Substitutions in a minibinder against a Terrisporobacter HxlR-type protein

The target is an HTH hxlR-type domain-containing protein from Terrisporobacter, or possibly one domain of it: MNSHHDIVNMENNFHPIRGKYKSSIVYNLSTGRKRFTALQRSIGQISHKVLCEKLKELESDNLINKEYFYEYPPRVEYFLTSKGYEYAKLIKQFELLT

The starting design is a three-helix minibinder of 80 residues: SRLERLIERVERELERLRQLPPGSPSGMRDLRASLRAAQAAVREADRAEASGELSPAAARRARARLKGLIREQFGDFPPQ

Computed backbone of the complex, before any changes:
């Protein structure tokens, strides 16, 4: 898969707001593990569909992962991988320049 | 000017970064390089303003251009 090309094409073909959500997701997970709905609330103006899409992309990029808790009802929590935390640190340093 | 060259460097480096998967070794390396260039641009804006080489208005415009490049790349940073 030419993920470079696909990622650029999707971001260029969608609203500019959607192009920012990967950084926002990583930033929000840097403070701890979150369930889908908590993450959606923290990010704000993001649809369920778009959040699902971006989480799958970030998982494919090995920046996040998820854990299933086998309880009733079952729950899923998302968290940063080691690489995801490295990415988040750099994003935070860019934030300090804005 | 030096400041203009640094900001142009940031622009080029962020554009190169868009063409790499964000989690790849090359993507991480280029992200770190882009950060260093952006930090250098801020330091040069501060130095040039403090020395009188750059007016406060010109420094504000240069910083705004740099911030625009960062926001274009990463989007708005989320509220706390």
């Amino acid at each position: 898969m030419n993920s470079h090309h696909d990622i650029v094409n999707m971001e260029n073909n969608f609203h500019p707001i959607r192009g920012k959500y990967k950084s926002s997701i990583v930033y929000n997970l840097s403070t701890g593990r979150k369930r889908f709905t908590a993450l959606q609330r923290s990010i704000g103006q993001i649809s369920h569909k778009v959040l699902c899409e971006k989480l799958k992309e970030l998982e494919s990029d090995n920046l996040i992962n998820k854990e299933y808790f086998y309880e009733y009802p079952p729950r899923v929590e998302y968290f940063l991988t080691s690489k995801g935390y490295e990415y988040a640190k750099l994003i935070k340093q860019f934030e300090l320049l804005t | 000017s030096r400041l203009e060259r640094l900001i142009e460097r940031v622009e080029r480096e962020l554009e190169r970064l868009r063409q790499l998967p964000p989690g790849s070794p090359s993507g991480m390396r280029d992200l770190r390089a882009s950060l260093r260039a952006a930090q250098a641009a801020v330091r040069e804006a501060d130095r040039a303003e403090a020395s009188g080489e750059l007016s406060p208005a010109a420094a504000r415009r240069a910083r705004a251009r740099l911030k625009g490049l960062i926001r274009e790349q990463f989007g708005d940073f989320p509220p706390q």

The site is largely helical. The binder's second and third helices cover a hydrophobic strip formed by target Tyr87, Leu90, Ile91, Phe94 and Leu97, bordered by target Glu86, Gln93 and Thr98. The loop after the binder's first helix lies against target Asp61 and Leu63, and its C-terminal tail reaches target Tyr27.

All structures and effects on binding are computed by structure prediction, not measured. Each mutant is made from and compared with the reference, the best design so far. Substitutions are always in the binder, and target residues are identified as such.

1. L31I, Q39R and P78F alter the second helix and tail. Leu31 rests on target Tyr87, Leu90 and Phe94, Gln39 on target Gln93 and Leu97, and Pro78 on target Tyr27. The modelled interaction gets much weaker. The binder shifts, Ile31 loses target Phe94, and Phe78 settles on target Phe94 and Glu95, while Arg39 preserves the glutamine's contacts. A poorly fitting β-branched residue or the displaced tail could be responsible.

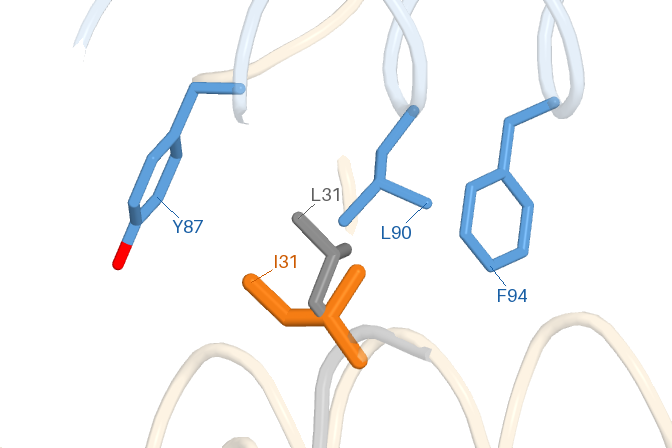
L31I beside target Tyr87, Leu90 and Phe94, with the old side chain gray, the new one orange and target residues blue. Dashes in these pictures mark polar contacts in a single prediction; the text counts only contacts that most of the models share.

2. D76E and F77Y both fall in the tail, where Asp76 has no stable partner and Phe77 lies against target Ile91, Phe94 and Glu95. The modelled interaction is essentially unchanged, and the reference stands. In a shifted pose, Tyr77 meets target Ser24 and Tyr27, suggesting that the tail can exchange one patch for another at little cost.

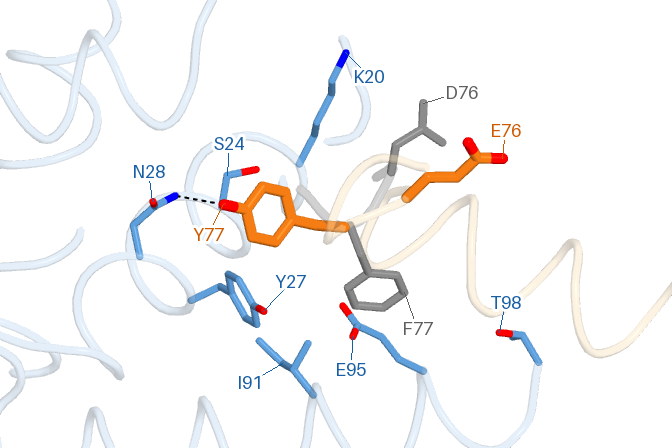
F77Y and D76E, with target residues including Ser24, Tyr27, Ile91 and Glu95.

3. A38R, V42A and K67E surround target Leu97. Ala38 and Val42 graze it, Ala38 also brushes target Phe94, and Lys67 contacts target Leu97 and Thr98. A much weaker modelled interaction results. No reliable pose emerges, so the cause is uncertain, although a long, charged arginine may fit badly beside the hydrophobic strip.

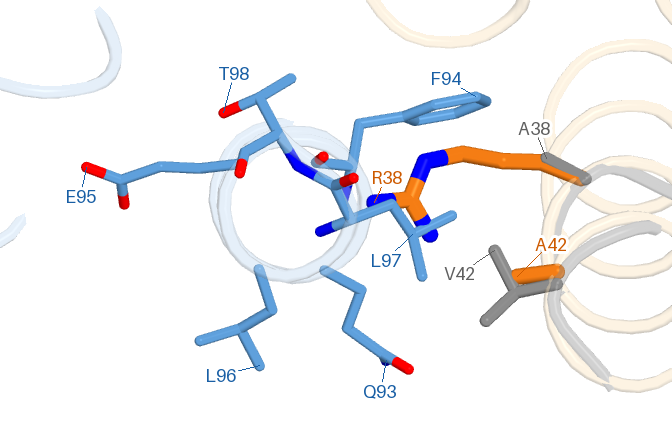
A38R and V42A laid onto the earlier design's pose, with target Gln93 through Thr98.

4. Q19Y, P21H and L35V replace Gln19 and Pro21, which lack steady contacts, and Leu35, which touches target Gln93 and Phe94. The modelled interaction stays about level, and none is retained. Tyr19 and His21 form main-chain hydrogen bonds with target Val8 and Asp6 respectively, and Val35 adds target Leu90, while binder Ile70 loses target Leu97. Engaging the target's possibly flexible N-terminus may bring little net benefit.

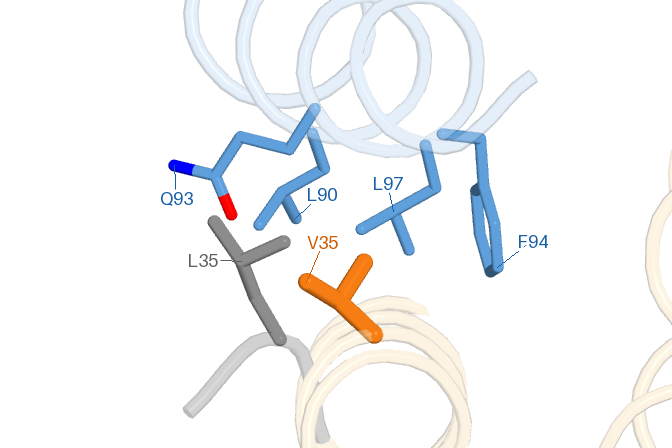
L35V among target Leu90, Gln93, Phe94 and Leu97.

5. Q39S shortens Gln39, which hydrogen-bonds to target Gln93 and leans on target Leu97, and D76N neutralizes the unengaged Asp76. The modelled interaction weakens sharply, and the binder cannot be placed with confidence. Serine is probably too short to replace glutamine here, but the tail's lost charge may also matter.

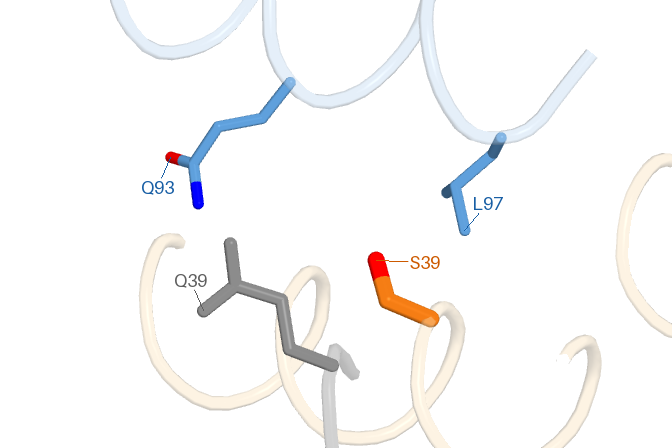
Q39S with target Gln93 and Leu97.

6. P22F, A38S and K67R span the site. Loop residue Pro22 touches target Asp61, Leu63 and Tyr87, Ala38 skims target Phe94 and Leu97, and Lys67 meets target Leu97 and Thr98. The modelled interaction gets stronger, and this mutant becomes the reference. Phe22 lies against target Lys22, Leu58 and Leu63, whereas Ser38 remains marginal and Arg67 keeps only target Thr98. Burial of the ring against leucines is the likeliest explanation, though it is not tested alone.

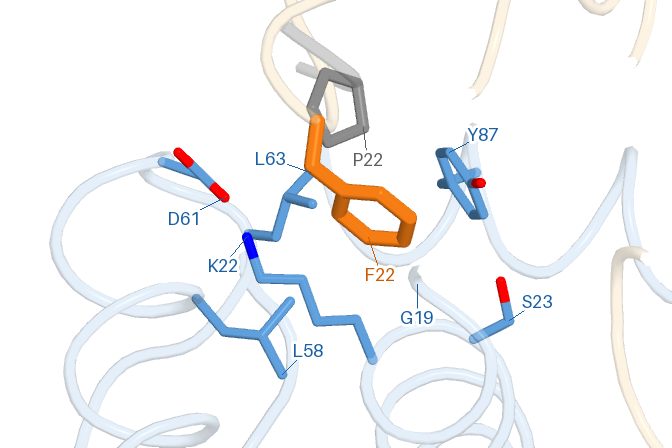
P22F with target residues including Lys22, Leu58, Asp61, Leu63 and Tyr87.

7. G23S, S38E and F77W each enlarge a residue. The Gly23 backbone hydrogen-bonds to target Lys83, Ser38 grazes target Phe94 and Leu97, and Phe77 now contacts target Tyr27, Ile91, Glu95 and Thr98. The modelled interaction is far weaker, with no dependable pose. Lost loop flexibility, a charge beside the strip and an oversized ring are all possible causes.

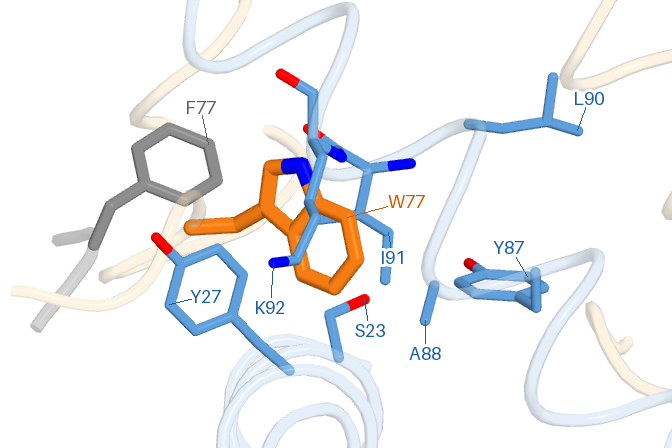
F77W laid onto the earlier design's pose, near target Ser23, Tyr27, Tyr87 and Ile91.

8. I70A and E72Y lie in the third helix, where Ile70 covers target Phe94, Leu97 and Thr98 and Glu72 has no regular partner. Together they greatly weaken the modelled interaction. The binder moves, and Tyr72 hydrogen-bonds to the backbone of target Phe14 and His15, but Ala70 reaches only target Phe94. New peripheral contacts apparently fail to compensate for thinner central packing.

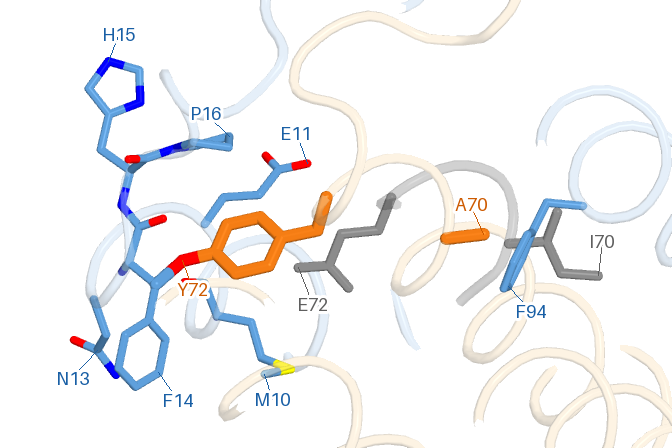
E72Y and I70A, with target residues including Phe14, His15, Pro16 and Phe94.

9. F22V, L35M and S38A change Phe22, on target Lys22, Leu58 and Leu63, along with Leu35, on target Gln93 and Phe94, and the marginal Ser38. The modelled interaction gets weaker. Val22 touches target Leu63 and Tyr87 but misses target Lys22 and Leu58, while Met35 adds target Leu90. Valine's shorter reach plausibly contributes, as may the separation of binder Phe77 from target Tyr27.

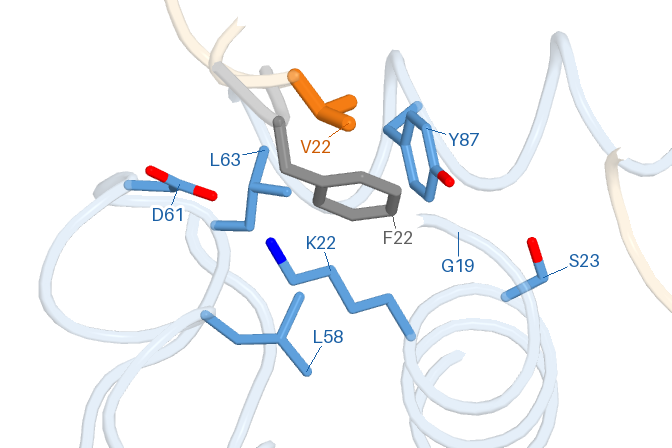
F22V with target residues including Lys22, Leu58, Leu63 and Tyr87.

10. L31V, F77A and Q80Y affect Leu31, on target Tyr87, Leu90 and Phe94, and two tail residues. Phe77 and Gln80 share target Tyr27, with Phe77 also on target Ile91, Glu95 and Thr98. The loss in modelled interaction strength is large. Val31 retains only target Leu90, Ala77 merely brushes target Lys20, and Tyr80 finds no lasting contact. Reduced hydrophobic coverage is the probable reason.

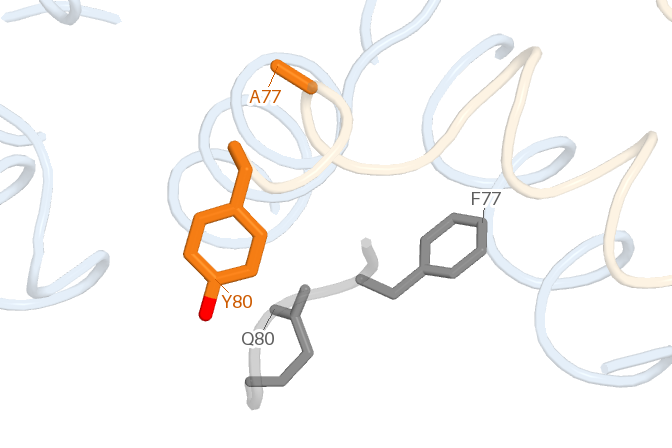
F77A and Q80Y, with the old binder laid onto the new pose and no target residue near enough to draw.

11. R32W, Q73D and Q80F replace three polar residues. Arg32 forms a salt bridge with target Glu86 and lies along target Leu90, Gln73 grazes target Lys20, and Gln80 touches target Tyr27. The modelled interaction becomes much weaker, and the binder's position is uncertain. Tryptophan cannot form the salt bridge, a plausible but unisolated cause.

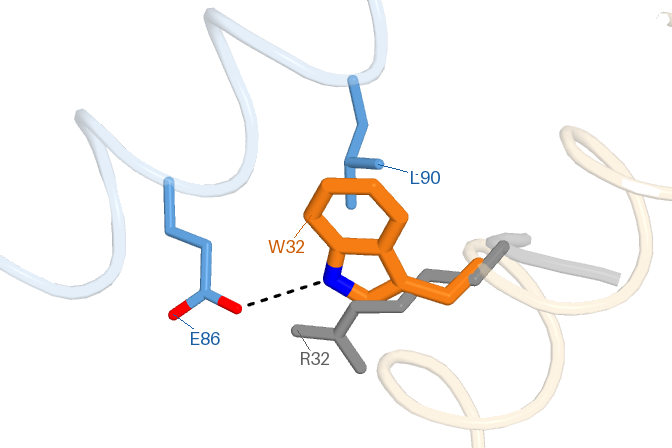
R32W beside target Glu86 and Leu90.

12. L35F, R67S and Q80V alter Leu35, against target Gln93 and Phe94, Arg67, against target Thr98, and Gln80, against target Tyr27. This mutant's modelled interaction is weaker. All three positions keep their partners, with Phe35 adding target Leu97 and Val80 adding target Thr31. The contacts offer no clear explanation, although binder Ile70 loses target Leu97, perhaps crowded out by the ring.

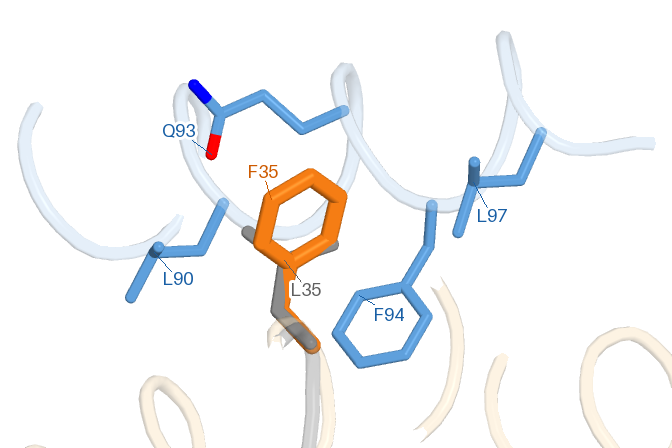
L35F among target Leu90, Gln93, Phe94 and Leu97.

13. L31F, F74W and F77I exchange one hydrophobic shape for another. Leu31 sits on target Tyr87, Leu90 and Phe94, Phe74 on target Ile91 and Phe94, and Phe77 on target Tyr27, Ile91, Glu95 and Thr98. The modelled interaction weakens greatly, leaving no trustworthy pose. Hydrophobicity alone seems insufficient, and the larger rings may overfill the space around target Phe94.

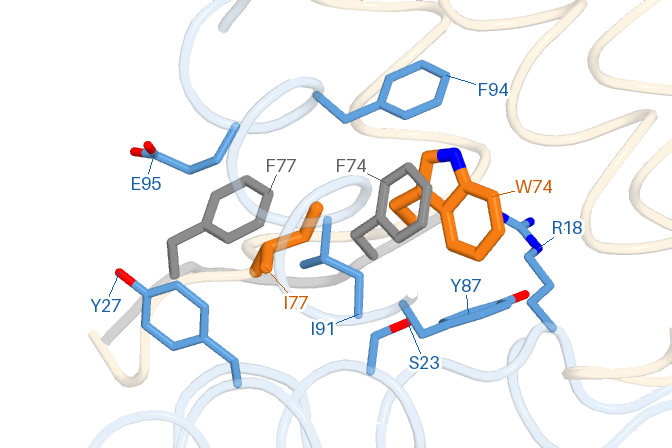
F77I and F74W, with target residues including Tyr27, Ile91, Phe94 and Glu95.

14. G27H and R60E change Gly27 in the second helix and Arg60 in the third, neither in steady contact with the target. The modelled interaction strengthens, and both enter the reference. His27 rests against target Tyr87, while Glu60 stays unengaged and binder Phe77 loses target Ile91. The added ring contact may help, as may replacing a helical glycine or altering the overall charge.

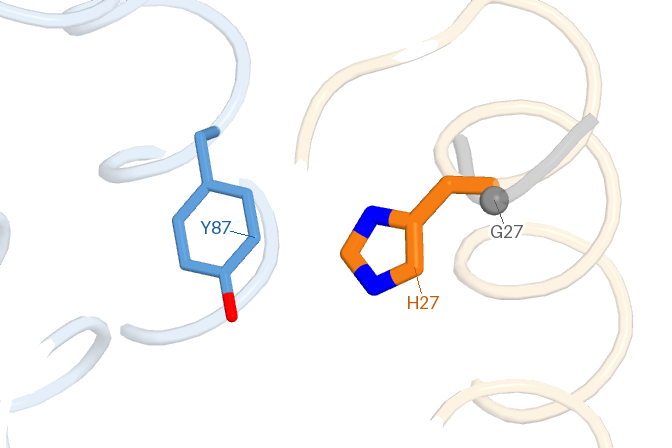
G27H beside target Tyr87.

15. F22E, I70F and G75Y involve Phe22, currently on target Lys22, Leu58, Asp61, Leu63 and Tyr87, Ile70, on target Phe94, Leu97 and Thr98, and Gly75, which skims target Lys20. The modelled interaction is much weaker. In an altered pose, Glu22 leaves the leucines and hydrogen-bonds to target Lys22 and Ser23, Phe70 moves onto target Ile91, Phe94 and Glu95, and Tyr75 meets target Arg18. A carboxylate probably suits the leucine patch poorly, and the bulkier Phe70 may displace the tail.

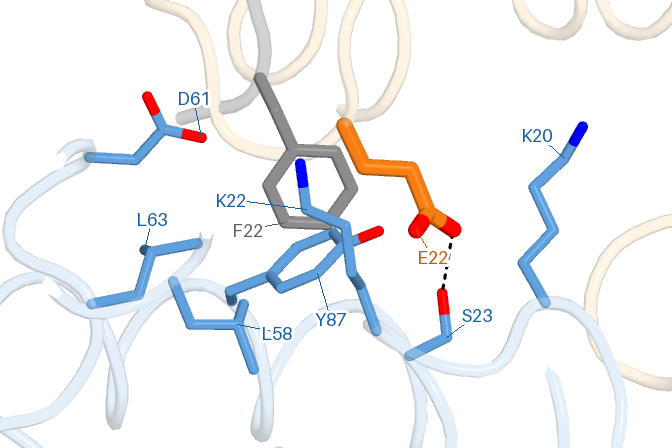
F22E with target residues including Lys20, Lys22, Ser23, Leu58 and Leu63.

16. H27F, L31M and L35I run along the second helix. His27 touches target Tyr87, Leu31 target Tyr87, Leu90 and Phe94, and Leu35 target Gln93 and Phe94. A weaker modelled interaction follows. These contacts all survive and Ile35 adds target Leu90, although binder Phe74 loses target Ile91. The contacts do not readily account for the decline.

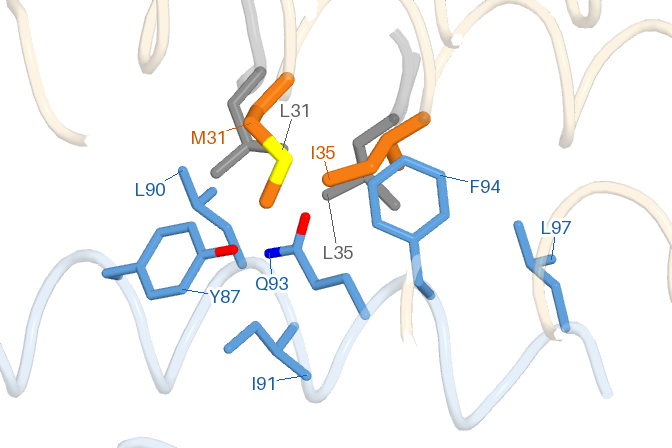
L31M and L35I, with target residues including Tyr87, Leu90, Gln93 and Phe94.

17. I7V, M28L and D30Q replace Met28, which lies on target Glu86 and Tyr87, and Ile7 and Asp30, which have no consistent target partners. The modelled interaction gets stronger, making this mutant the reference. Target Tyr87 now forms hydrogen bonds with binder His27 and the backbones of binder Gly23 and Leu28. Leucine may let this region settle around the tyrosine, though the other substitutions could act indirectly.

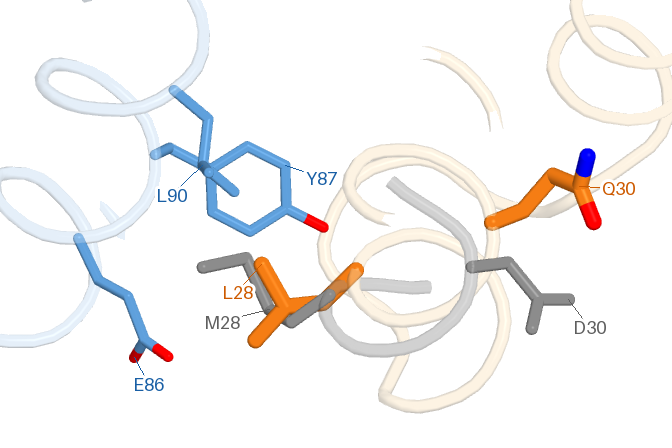
M28L and D30Q with target Glu86, Tyr87 and Leu90.

18. F22P, L28M and V42S change Phe22, on target Lys22, Leu58, Leu63 and Tyr87, Leu28, on target Tyr87, and Val42, now on target Leu97. The modelled interaction weakens substantially. Pro22 and Ser42 make only glancing contacts, and the hydrogen bonds from binder positions 23, 27 and 28 to target Tyr87 disappear. Looser contact at either end of the site could explain this.

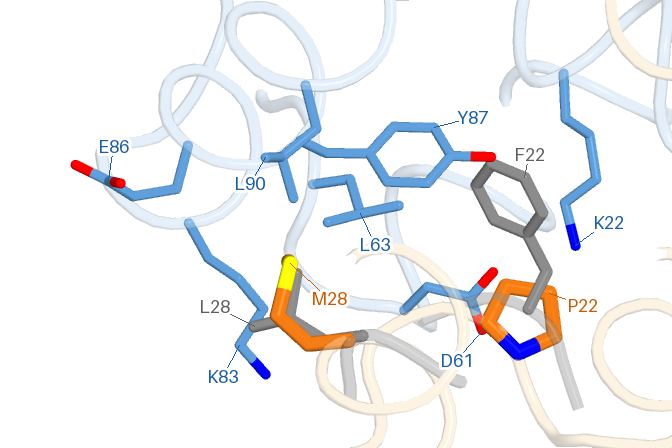
F22P and L28M, with target residues including Lys22, Asp61, Leu63 and Tyr87.

19. F22P and L28M are made with Val42 intact, again replacing the ring on target Leu58 and Leu63 and the leucine on target Tyr87. The modelled interaction is again far weaker, so the loss does not require V42S. Pro22 contacts only target Lys22, Met28 lies on target Glu86 and Tyr87, and the same hydrogen bonds vanish. Phe22, Leu28 or both probably hold the loop and helix in position around the tyrosine.

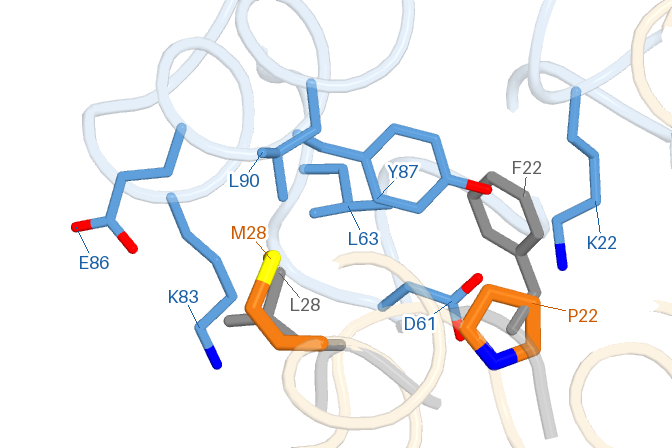
F22P and L28M, with target residues including Lys22, Leu63, Glu86 and Tyr87.

The best design overall is mutant 17, which carries I7V, P22F, G27H, M28L, D30Q, A38S, R60E and K67R. Its modelled interaction is far stronger than that of the starting design, and its interface is predicted with confidence.

Its sequence is: SRLERLVERVERELERLRQLPFGSPSHLRQLRASLRASQAAVREADRAEASGELSPAAAERARARLRGLIREQFGDFPPQ

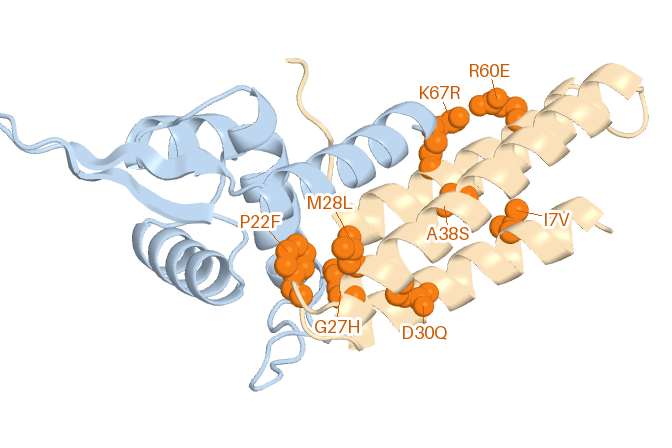
The final complex, with the target pale blue, the binder pale orange and side chains that differ from the start as orange spheres.

The predictions favor a binder that covers the target's hydrophobic strip with closely fitting side chains. Binder Leu31, Leu35, Ile70 and Phe74 surround target Phe94, and an aromatic residue at position 77 reaches target Tyr27. Every mutant that replaces binder Leu31 or Ile70 has a weaker modelled interaction, whereas Val35 and Tyr77 each appear in a neutral one. At the margins, the favored design keeps binder Arg32 paired with target Glu86, and binder Gln39 and Val42 against target Leu97.

Around the first loop, the predictions favor phenylalanine at binder position 22, reaching target Leu58 and Leu63, with binder Gly23, His27 and Leu28 hydrogen-bonded to target Tyr87. They disfavor small or acidic residues at position 22, charge at position 38, shortened or oversized side chains at positions 31 and 70, and peripheral contacts gained at the expense of central packing. Because every mutant combines substitutions, these preferences for individual positions remain inferences.